Scientist: The target is the DNA/RNA-binding protein Alba: MAKNDDNKVFIGRKKTMNYVMAAMMVLNDKPVRLLARGRSISLAVDVAEIVMNRFIKGCTYGEIIVGTETITNTDGTSSNVSSMEIEIIPPKK

The starting antibody Fv is: VH: QVQLVQSGAEVKKPGASVKVSCKAFGYTFTDDRIHWVRQAPGQGLEWVGWINPDDGDTNYAQKFQGRVTMTRDTSISTAYMELSRLRSDDTAVYYCARGVRRTHVLDIWGQGTMVTVSS VL: DIQMTQSPSSVSASVGDRVTIACRASESIQLFLNWYQQRPGKAPQLLIYAAEYLESGVPSRFSGSGSGTDFTLTINSLQPEDFATYYCQQTKSSRLTFGGGTKLEIK

A model of the two together, with the target as the first chain:
Amino acid sequence: MAKNDDNKVFIGRKKTMNYVMAAMMVLNDKPVRLLARGRSISLAVDVAEIVMNRFIKGCTYGEIIVGTETITNTDGTSSNVSSMEIEIIPPKK
Amino acid sequence: QVQLVQSGAEVKKPGASVKVSCKAFGYTFTDDRIHWVRQAPGQGLEWVGWINPDDGDTNYAQKFQGRVTMTRDTSISTAYMELSRLRSDDTAVYYCARGVRRTHVLDIWGQGTMVTVSS
Amino acid sequence: DIQMTQSPSSVSASVGDRVTIACRASESIQLFLNWYQQRPGKAPQLLIYAAEYLESGVPSRFSGSGSGTDFTLTINSLQPEDFATYYCQQTKSSRLTFGGGTKLEIK
Repeated sequence: MAKNDDNKVFIGRKKTMNYVMAAMMVLNDKPVRLLARGRSISLAVDVAEIVMNRFIKGCTYGEIIVGTETITNTDGTSSNVSSMEIEIIPPKK
Repeated sequence: QVQLVQSGAEVKKPGASVKVSCKAFGYTFTDDRIHWVRQAPGQGLEWVGWINPDDGDTNYAQKFQGRVTMTRDTSISTAYMELSRLRSDDTAVYYCARGVRRTHVLDIWGQGTMVTVSS
Repeated sequence: DIQMTQSPSSVSASVGDRVTIACRASESIQLFLNWYQQRPGKAPQLLIYAAEYLESGVPSRFSGSGSGTDFTLTINSLQPEDFATYYCQQTKSSRLTFGGGTKLEIK
């Protein structure tokens, strides 16, 4: 794992269940943060809800951060995209 | 399109070392882990360990700790497994496999490399 | 390490049969169980991940079920190409382990 990213799941274009599994592995140990941009935001919410309702009951939402990020396109120009971070806190043992 | 291609068969004497290579094609090599799994003739699958090509971090099965070294060269998208102090019971086919990031689902496998250890 | 126990170790069946293979973990592995198929002389191939989700291209006659410690792989209406060895594998712990395998042979 990359340093300082061991609690983060970056939501992209893989199958939903890959992100669900990744989130659950983190949640076995500590709170997870789901990070998403643009169209991936809807998938991040889906992943969170699947984890909490189907697999690890008793989780709660922690911090939810929405914002705008500036990204550099392949042609060198800049674009602004919506971003979201969703914190999920595992249930008490 | 996505594939892992391994180096050819090896014959070694007890006490020697062997280094098997695994070259990745068709995906970003540093995105996912490379696992090594071996299979002795007529036997089941045995996990050896993994390497994270991004940072070089490794995790080895306890049985192989101290005898196995996994490395990679990101410039040629190639992972390596070196096993030292070979014994006859190290005779096996050694597979590399791509492990999906964080989940360790082994979705793409190399063709295998036969390593024979005999006196 | 988490021990994975498969049963039976071998099974004989005919084309068209339904076969069920069991896999048991020594402690709960939640849904972190995969199934692999290995045809004679070939590398293993992923069939099922997360206990019940079929990998792309896997025929719908394969299904997986279970969670926690007890899991099953079911093959409906066996085809000639399904005669192979099947392995379960847990990925819950940092040290992955495989079951001992189940060899499916032509009766």

Where do they meet?

Colleague: Mainly on Alba's helical surface around M17, N18, M21, A22, M24 and M25, flanked by loop residues K14 and K15 and the strand from K8 to F10. HC and LC mark the antibody's heavy and light chains, each numbered sequentially, and unprefixed residues are Alba's. All structures and binding effects here are computed predictions, not laboratory measurements.

Scientist: LC Y49 in the framework and LC Y53 in CDR-L2 both rest against M17. What about LC Y49Q with LC Y53W?

Colleague: Predicted binding is reduced, so the parent sequence stays. The variant cannot be placed reliably on Alba, leaving no contacts to explain why.

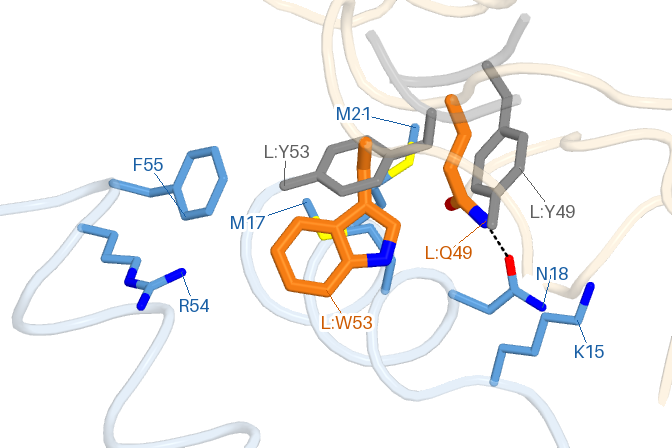
LC Y49Q and LC Y53W, old side chains gray and new ones orange, with target residues including M17 and M21 in blue. Only one of the repeated predictions is pictured each time, with dashes for its possible hydrogen bonds; the description keeps to bonds found in a majority of the models.

Scientist: In CDR-H3, HC R102 hydrogen-bonds to the backbone of D5, D6 and K8 and touches A22. What does HC R102G do?

Colleague: It is predicted to be advantageous and enters the parent sequence. Glycine only grazes A22 and M25, so accommodating arginine here may cost more than its hydrogen bonds repay.

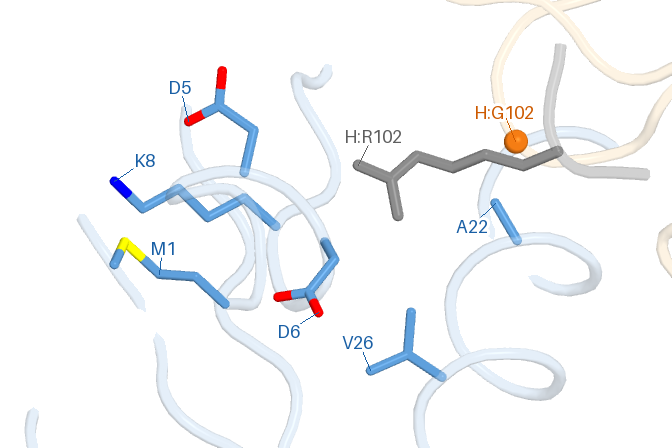
HC R102G with target D5, D6, K8 and A22.

Scientist: Suppose HC G102H replaces that glycine, while LC Y49I replaces the tyrosine now against K15 and M17?

Colleague: Predicted binding is improved, and both are kept. Histidine contacts D6, A22 and V26 and hydrogen-bonds to the K8 backbone, while isoleucine covers M17, N18 and M21. Either closer fit could be responsible.

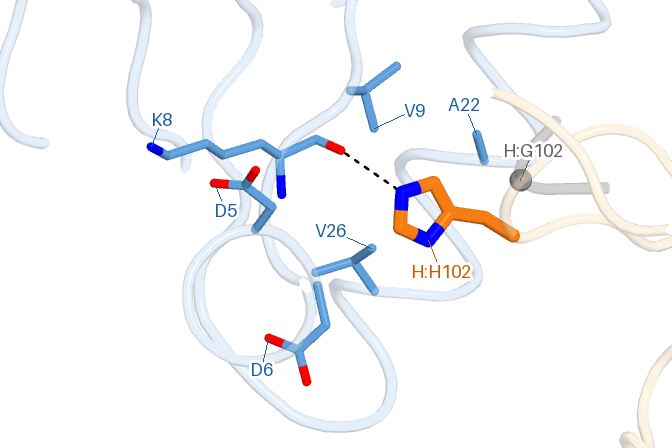
HC G102H with target D6, K8, A22 and V26.

Scientist: In CDR-L2, LC Y53 lies on M17 and LC S56 brushes K15. How about LC Y53D with LC S56I?

Colleague: The pair is predicted to be tolerated, but is not carried forward. Aspartate retains M17 and forms a salt bridge with K15, which isoleucine also contacts. The cost of shedding water may offset the charge pairing.

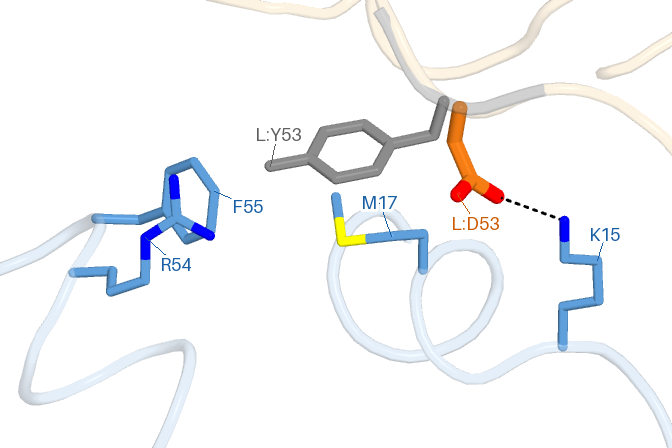
LC Y53D with target K15 and M17.

Scientist: What happens with HC H102R, where histidine touches D6, K8, A22 and V26?

Colleague: The predicted effect is strongly negative. Arginine regains its backbone bonds, but HC R101 loses its bond to D5 and LC I49 leaves N18. The longer, charged side chain probably disturbs the surrounding fit.

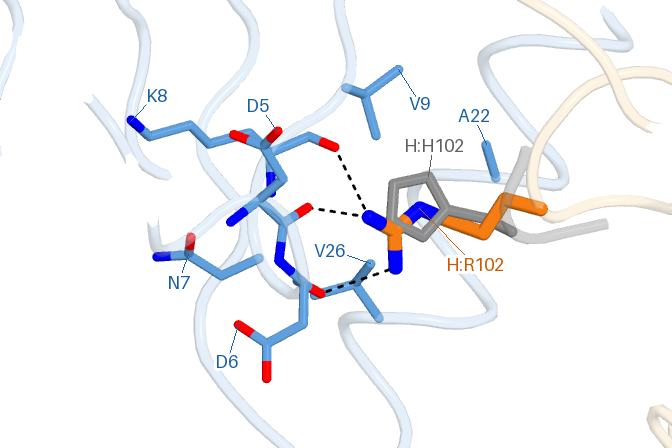
HC H102R with target D5, D6, K8 and A22.

Scientist: HC V100 in CDR-H3 leans on K14, and LC L54 in CDR-L2 scarcely reaches K15. What of HC V100D with LC L54R?

Colleague: Together they improve predicted binding and join the parent sequence. Aspartate makes a salt bridge with K14 and a hydrogen bond with N18, while arginine remains peripheral. HC R101 and HC H102 also shift onto F10. Aspartate's polar pairing is the likelier cause, though this variant does not isolate it.

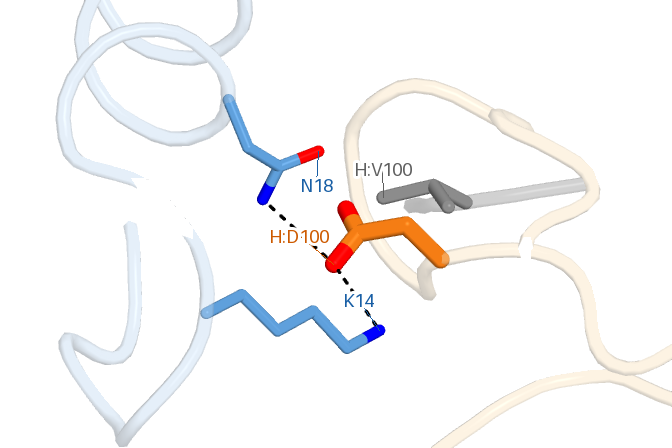
HC V100D with target K14 and N18.

Scientist: HC D32 in CDR-H1 also has a salt bridge to K14, which HC D107 in CDR-H3 only skims. And HC D32Q with HC D107Q?

Colleague: That variant is predicted to be damaging. HC Q32 keeps just a hydrogen bond to K14, and HC Q107 has no lasting contact. Removing two negative charges plausibly weakens attraction to the lysine.

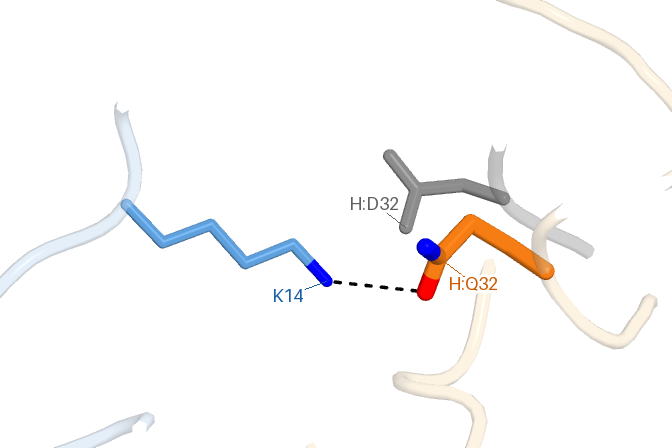
HC D32Q with target K14.

Scientist: HC D100 holds K14 and N18, while HC H102 meets K8, V9, F10 and A22. How do HC D100E and HC H102R fare together?

Colleague: Predicted binding is reduced. Glutamate loses the salt bridge despite its charge, suggesting that length matters. Arginine abandons F10 and bonds to the backbone of D5, D6 and K8. Since arginine was unfavorable alone, glutamate's share is uncertain.

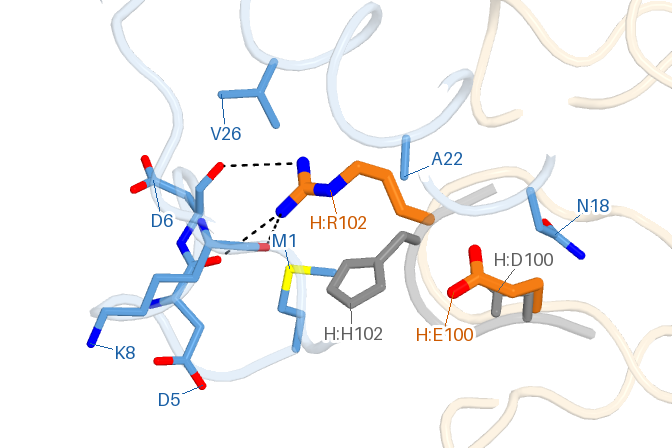
HC D100E and HC H102R with target D5, D6, K8 and N18.

Scientist: HC R101 sits against F10, and LC I49 against M17, N18 and M21. What follows from HC R101F with LC I49P?

Colleague: Predicted binding is essentially unchanged, and the parent sequence stands. Phenylalanine moves to N4 and D5, and proline makes no stable contact. Gains elsewhere, including LC L31 on M21, may compensate.

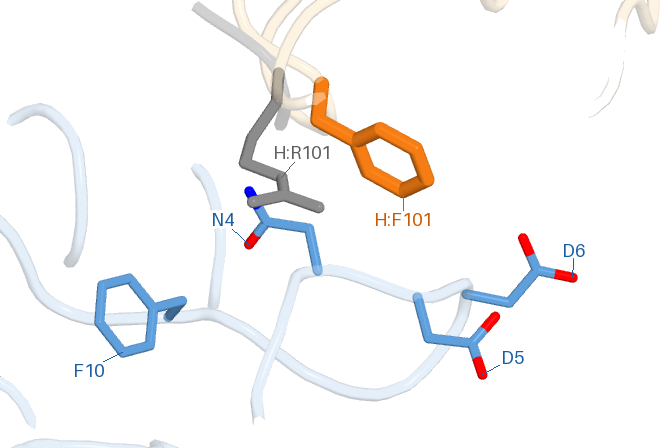
HC R101F with target N4, D5 and F10.

Scientist: And HC H102D, replacing the histidine bonded to the K8 and F10 backbone?

Colleague: Its predicted effect is negative. Aspartate touches only A22, and is probably too short, or unsuitably charged, to engage the strand.

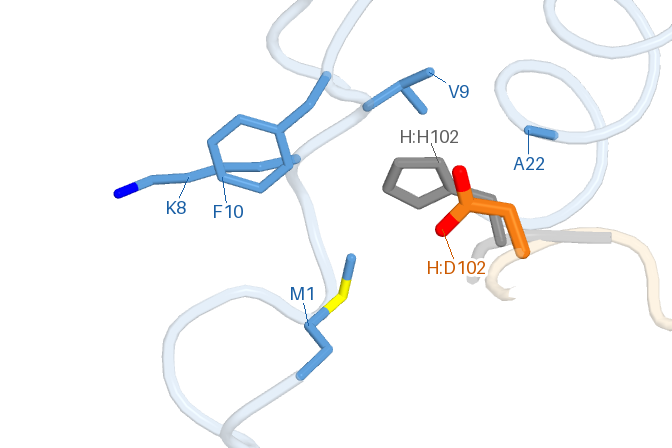
HC H102D with target K8, V9, F10 and A22.

Scientist: Take HC R101G with LC Y53F, where the old residues touch F10 and M17, respectively.

Colleague: The combination is predicted to be damaging. Phenylalanine keeps M17 and adds F55, but glycine disengages and HC H102 loses its F10 backbone bond. A looser loop could explain it, as could the missing tyrosine hydroxyl.

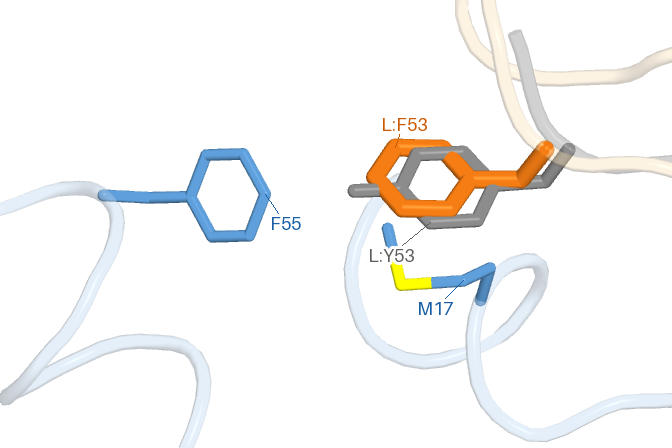
LC Y53F with target M17 and F55.

Scientist: HC D100 pairs with K14, and HC T103 hydrogen-bonds to N18 amid M21, A22 and M25. What about HC D100L with HC T103Y?

Colleague: They reduce predicted binding. Leucine contacts N18 and Y19, and tyrosine stays on the helix but loses M25. The salt bridge and both N18 hydrogen bonds disappear, and added bulk seems a poor substitute.

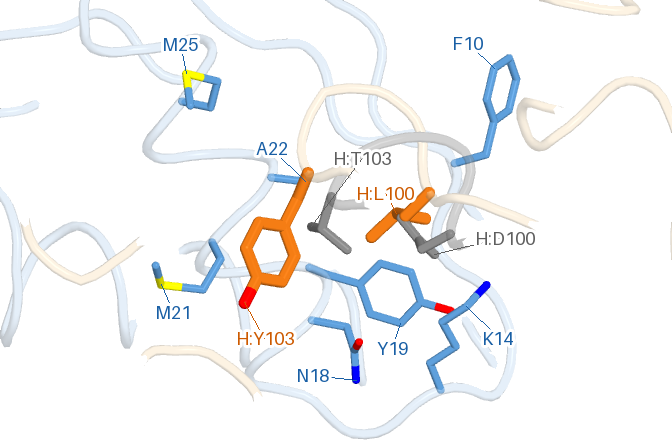
HC D100L and HC T103Y with target K14, N18, Y19 and M21.

Scientist: HC H102F swaps the ring bonded to K8 and F10 for another ring. What then?

Colleague: The predicted effect is negative. Phenylalanine contacts D6, K8, V9, A22 and V26, but the backbone bonds vanish. This spot appears to prefer a compact ring that can also hydrogen-bond.

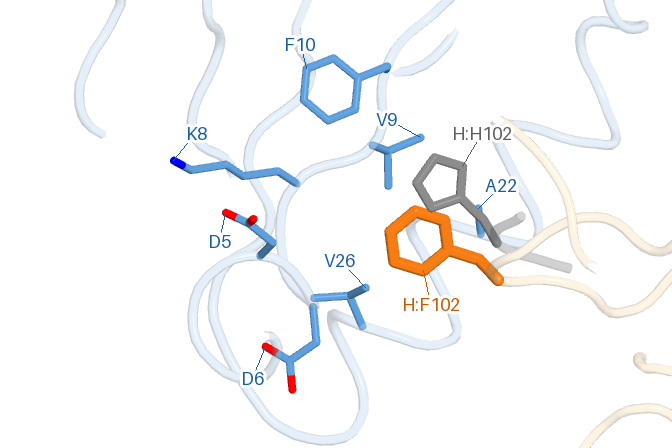
HC H102F with target K8, V9, F10 and A22.

Scientist: LC S56 now hydrogen-bonds to K15. How does LC S56W compare?

Colleague: It is predicted to be tolerated, without displacing the parent sequence. Tryptophan lies against K15, apparently an even trade of a hydrogen bond for surface contact.

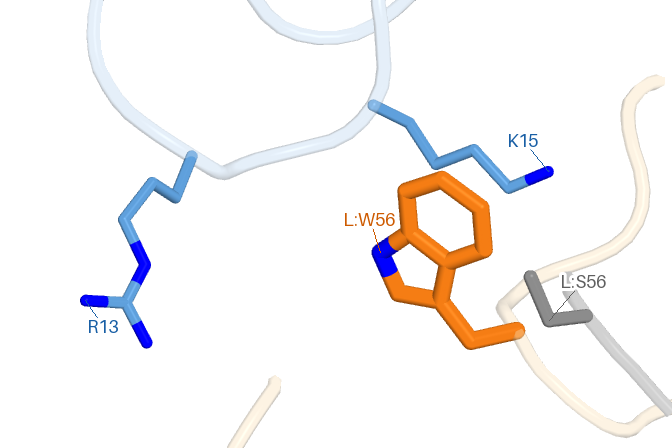
LC S56W with target R13 and K15.

Scientist: In CDR-L3, LC T91 lightly contacts M21 and M25. What does LC T91I do?

Colleague: Predicted binding is improved, and the edit is kept. Isoleucine settles against both methionines, and LC L31 also reaches M21. A larger nonpolar side chain likely fills this hydrophobic patch better than threonine.

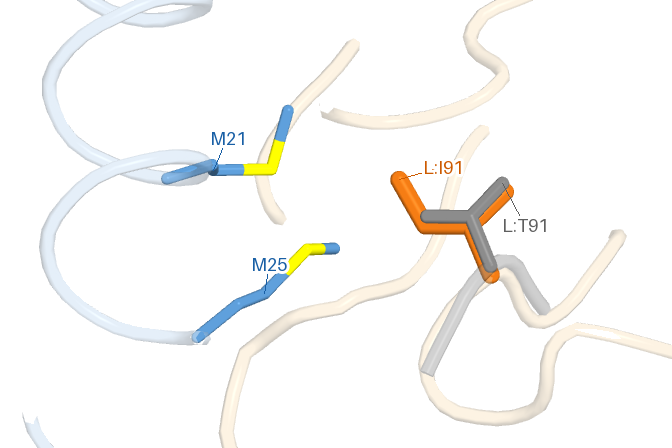
LC T91I with target M21 and M25.

Scientist: HC D100 engages K14 and N18, and LC Y53 touches M17 and now hydrogen-bonds to Alba's R54. How about HC D100S with LC Y53L?

Colleague: Predicted binding is sharply reduced. Serine keeps the N18 bond and leucine keeps M17, but the links to K14 and R54 go, and HC H102 slips off V9 and F10. Both edits may contribute.

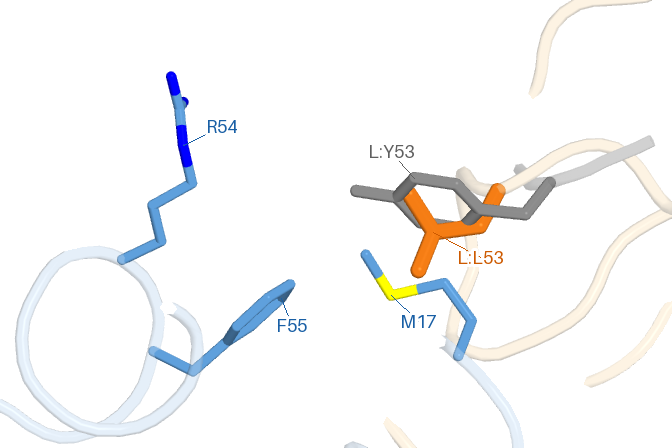
LC Y53L with target M17, R54 and F55.

Scientist: Which variant ranks highest overall?

Colleague: The one carrying HC V100D, HC R102H, LC Y49I, LC L54R and LC T91I. It has a confidently modelled interface and far better predicted binding than the start: VH: QVQLVQSGAEVKKPGASVKVSCKAFGYTFTDDRIHWVRQAPGQGLEWVGWINPDDGDTNYAQKFQGRVTMTRDTSISTAYMELSRLRSDDTAVYYCARGDRHTHVLDIWGQGTMVTVSS VL: DIQMTQSPSSVSASVGDRVTIACRASESIQLFLNWYQQRPGKAPQLLIIAAEYRESGVPSRFSGSGSGTDFTLTINSLQPEDFATYYCQQIKSSRLTFGGGTKLEIK

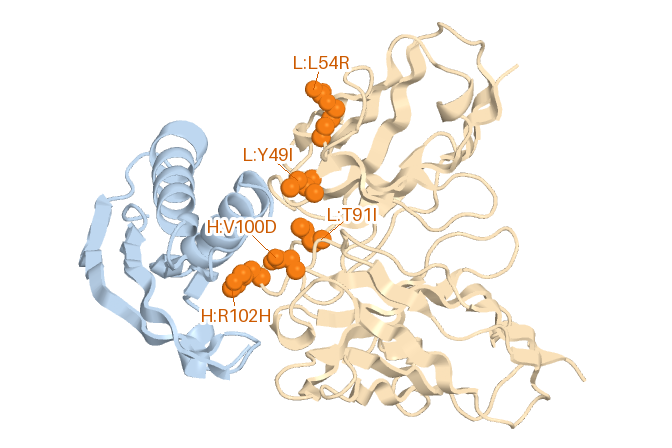
The final complex, with Alba pale blue, the antibody pale orange and side chains that differ from the start as orange spheres.

Scientist: So what does Alba want from a binder?

Colleague: The predictions favor hydrophobic cover for the helical methionines, supplied by LC L31, LC F32, LC I49, LC Y53 and LC I91, with the clearest evidence for LC I91. Beside that patch, they favor short acidic side chains at HC 32 and HC 100 for K14, a small polar residue at HC 103 for N18, and histidine at HC 102 against the strand backbone. The first two preferences rest on paired edits, so they are less certain. LC 56 accepts varied side chains.

They argue against arginine, aspartate or phenylalanine at HC 102, and against removing negative charge near K14. Extra contacts help little if they appear to pull neighboring residues out of place.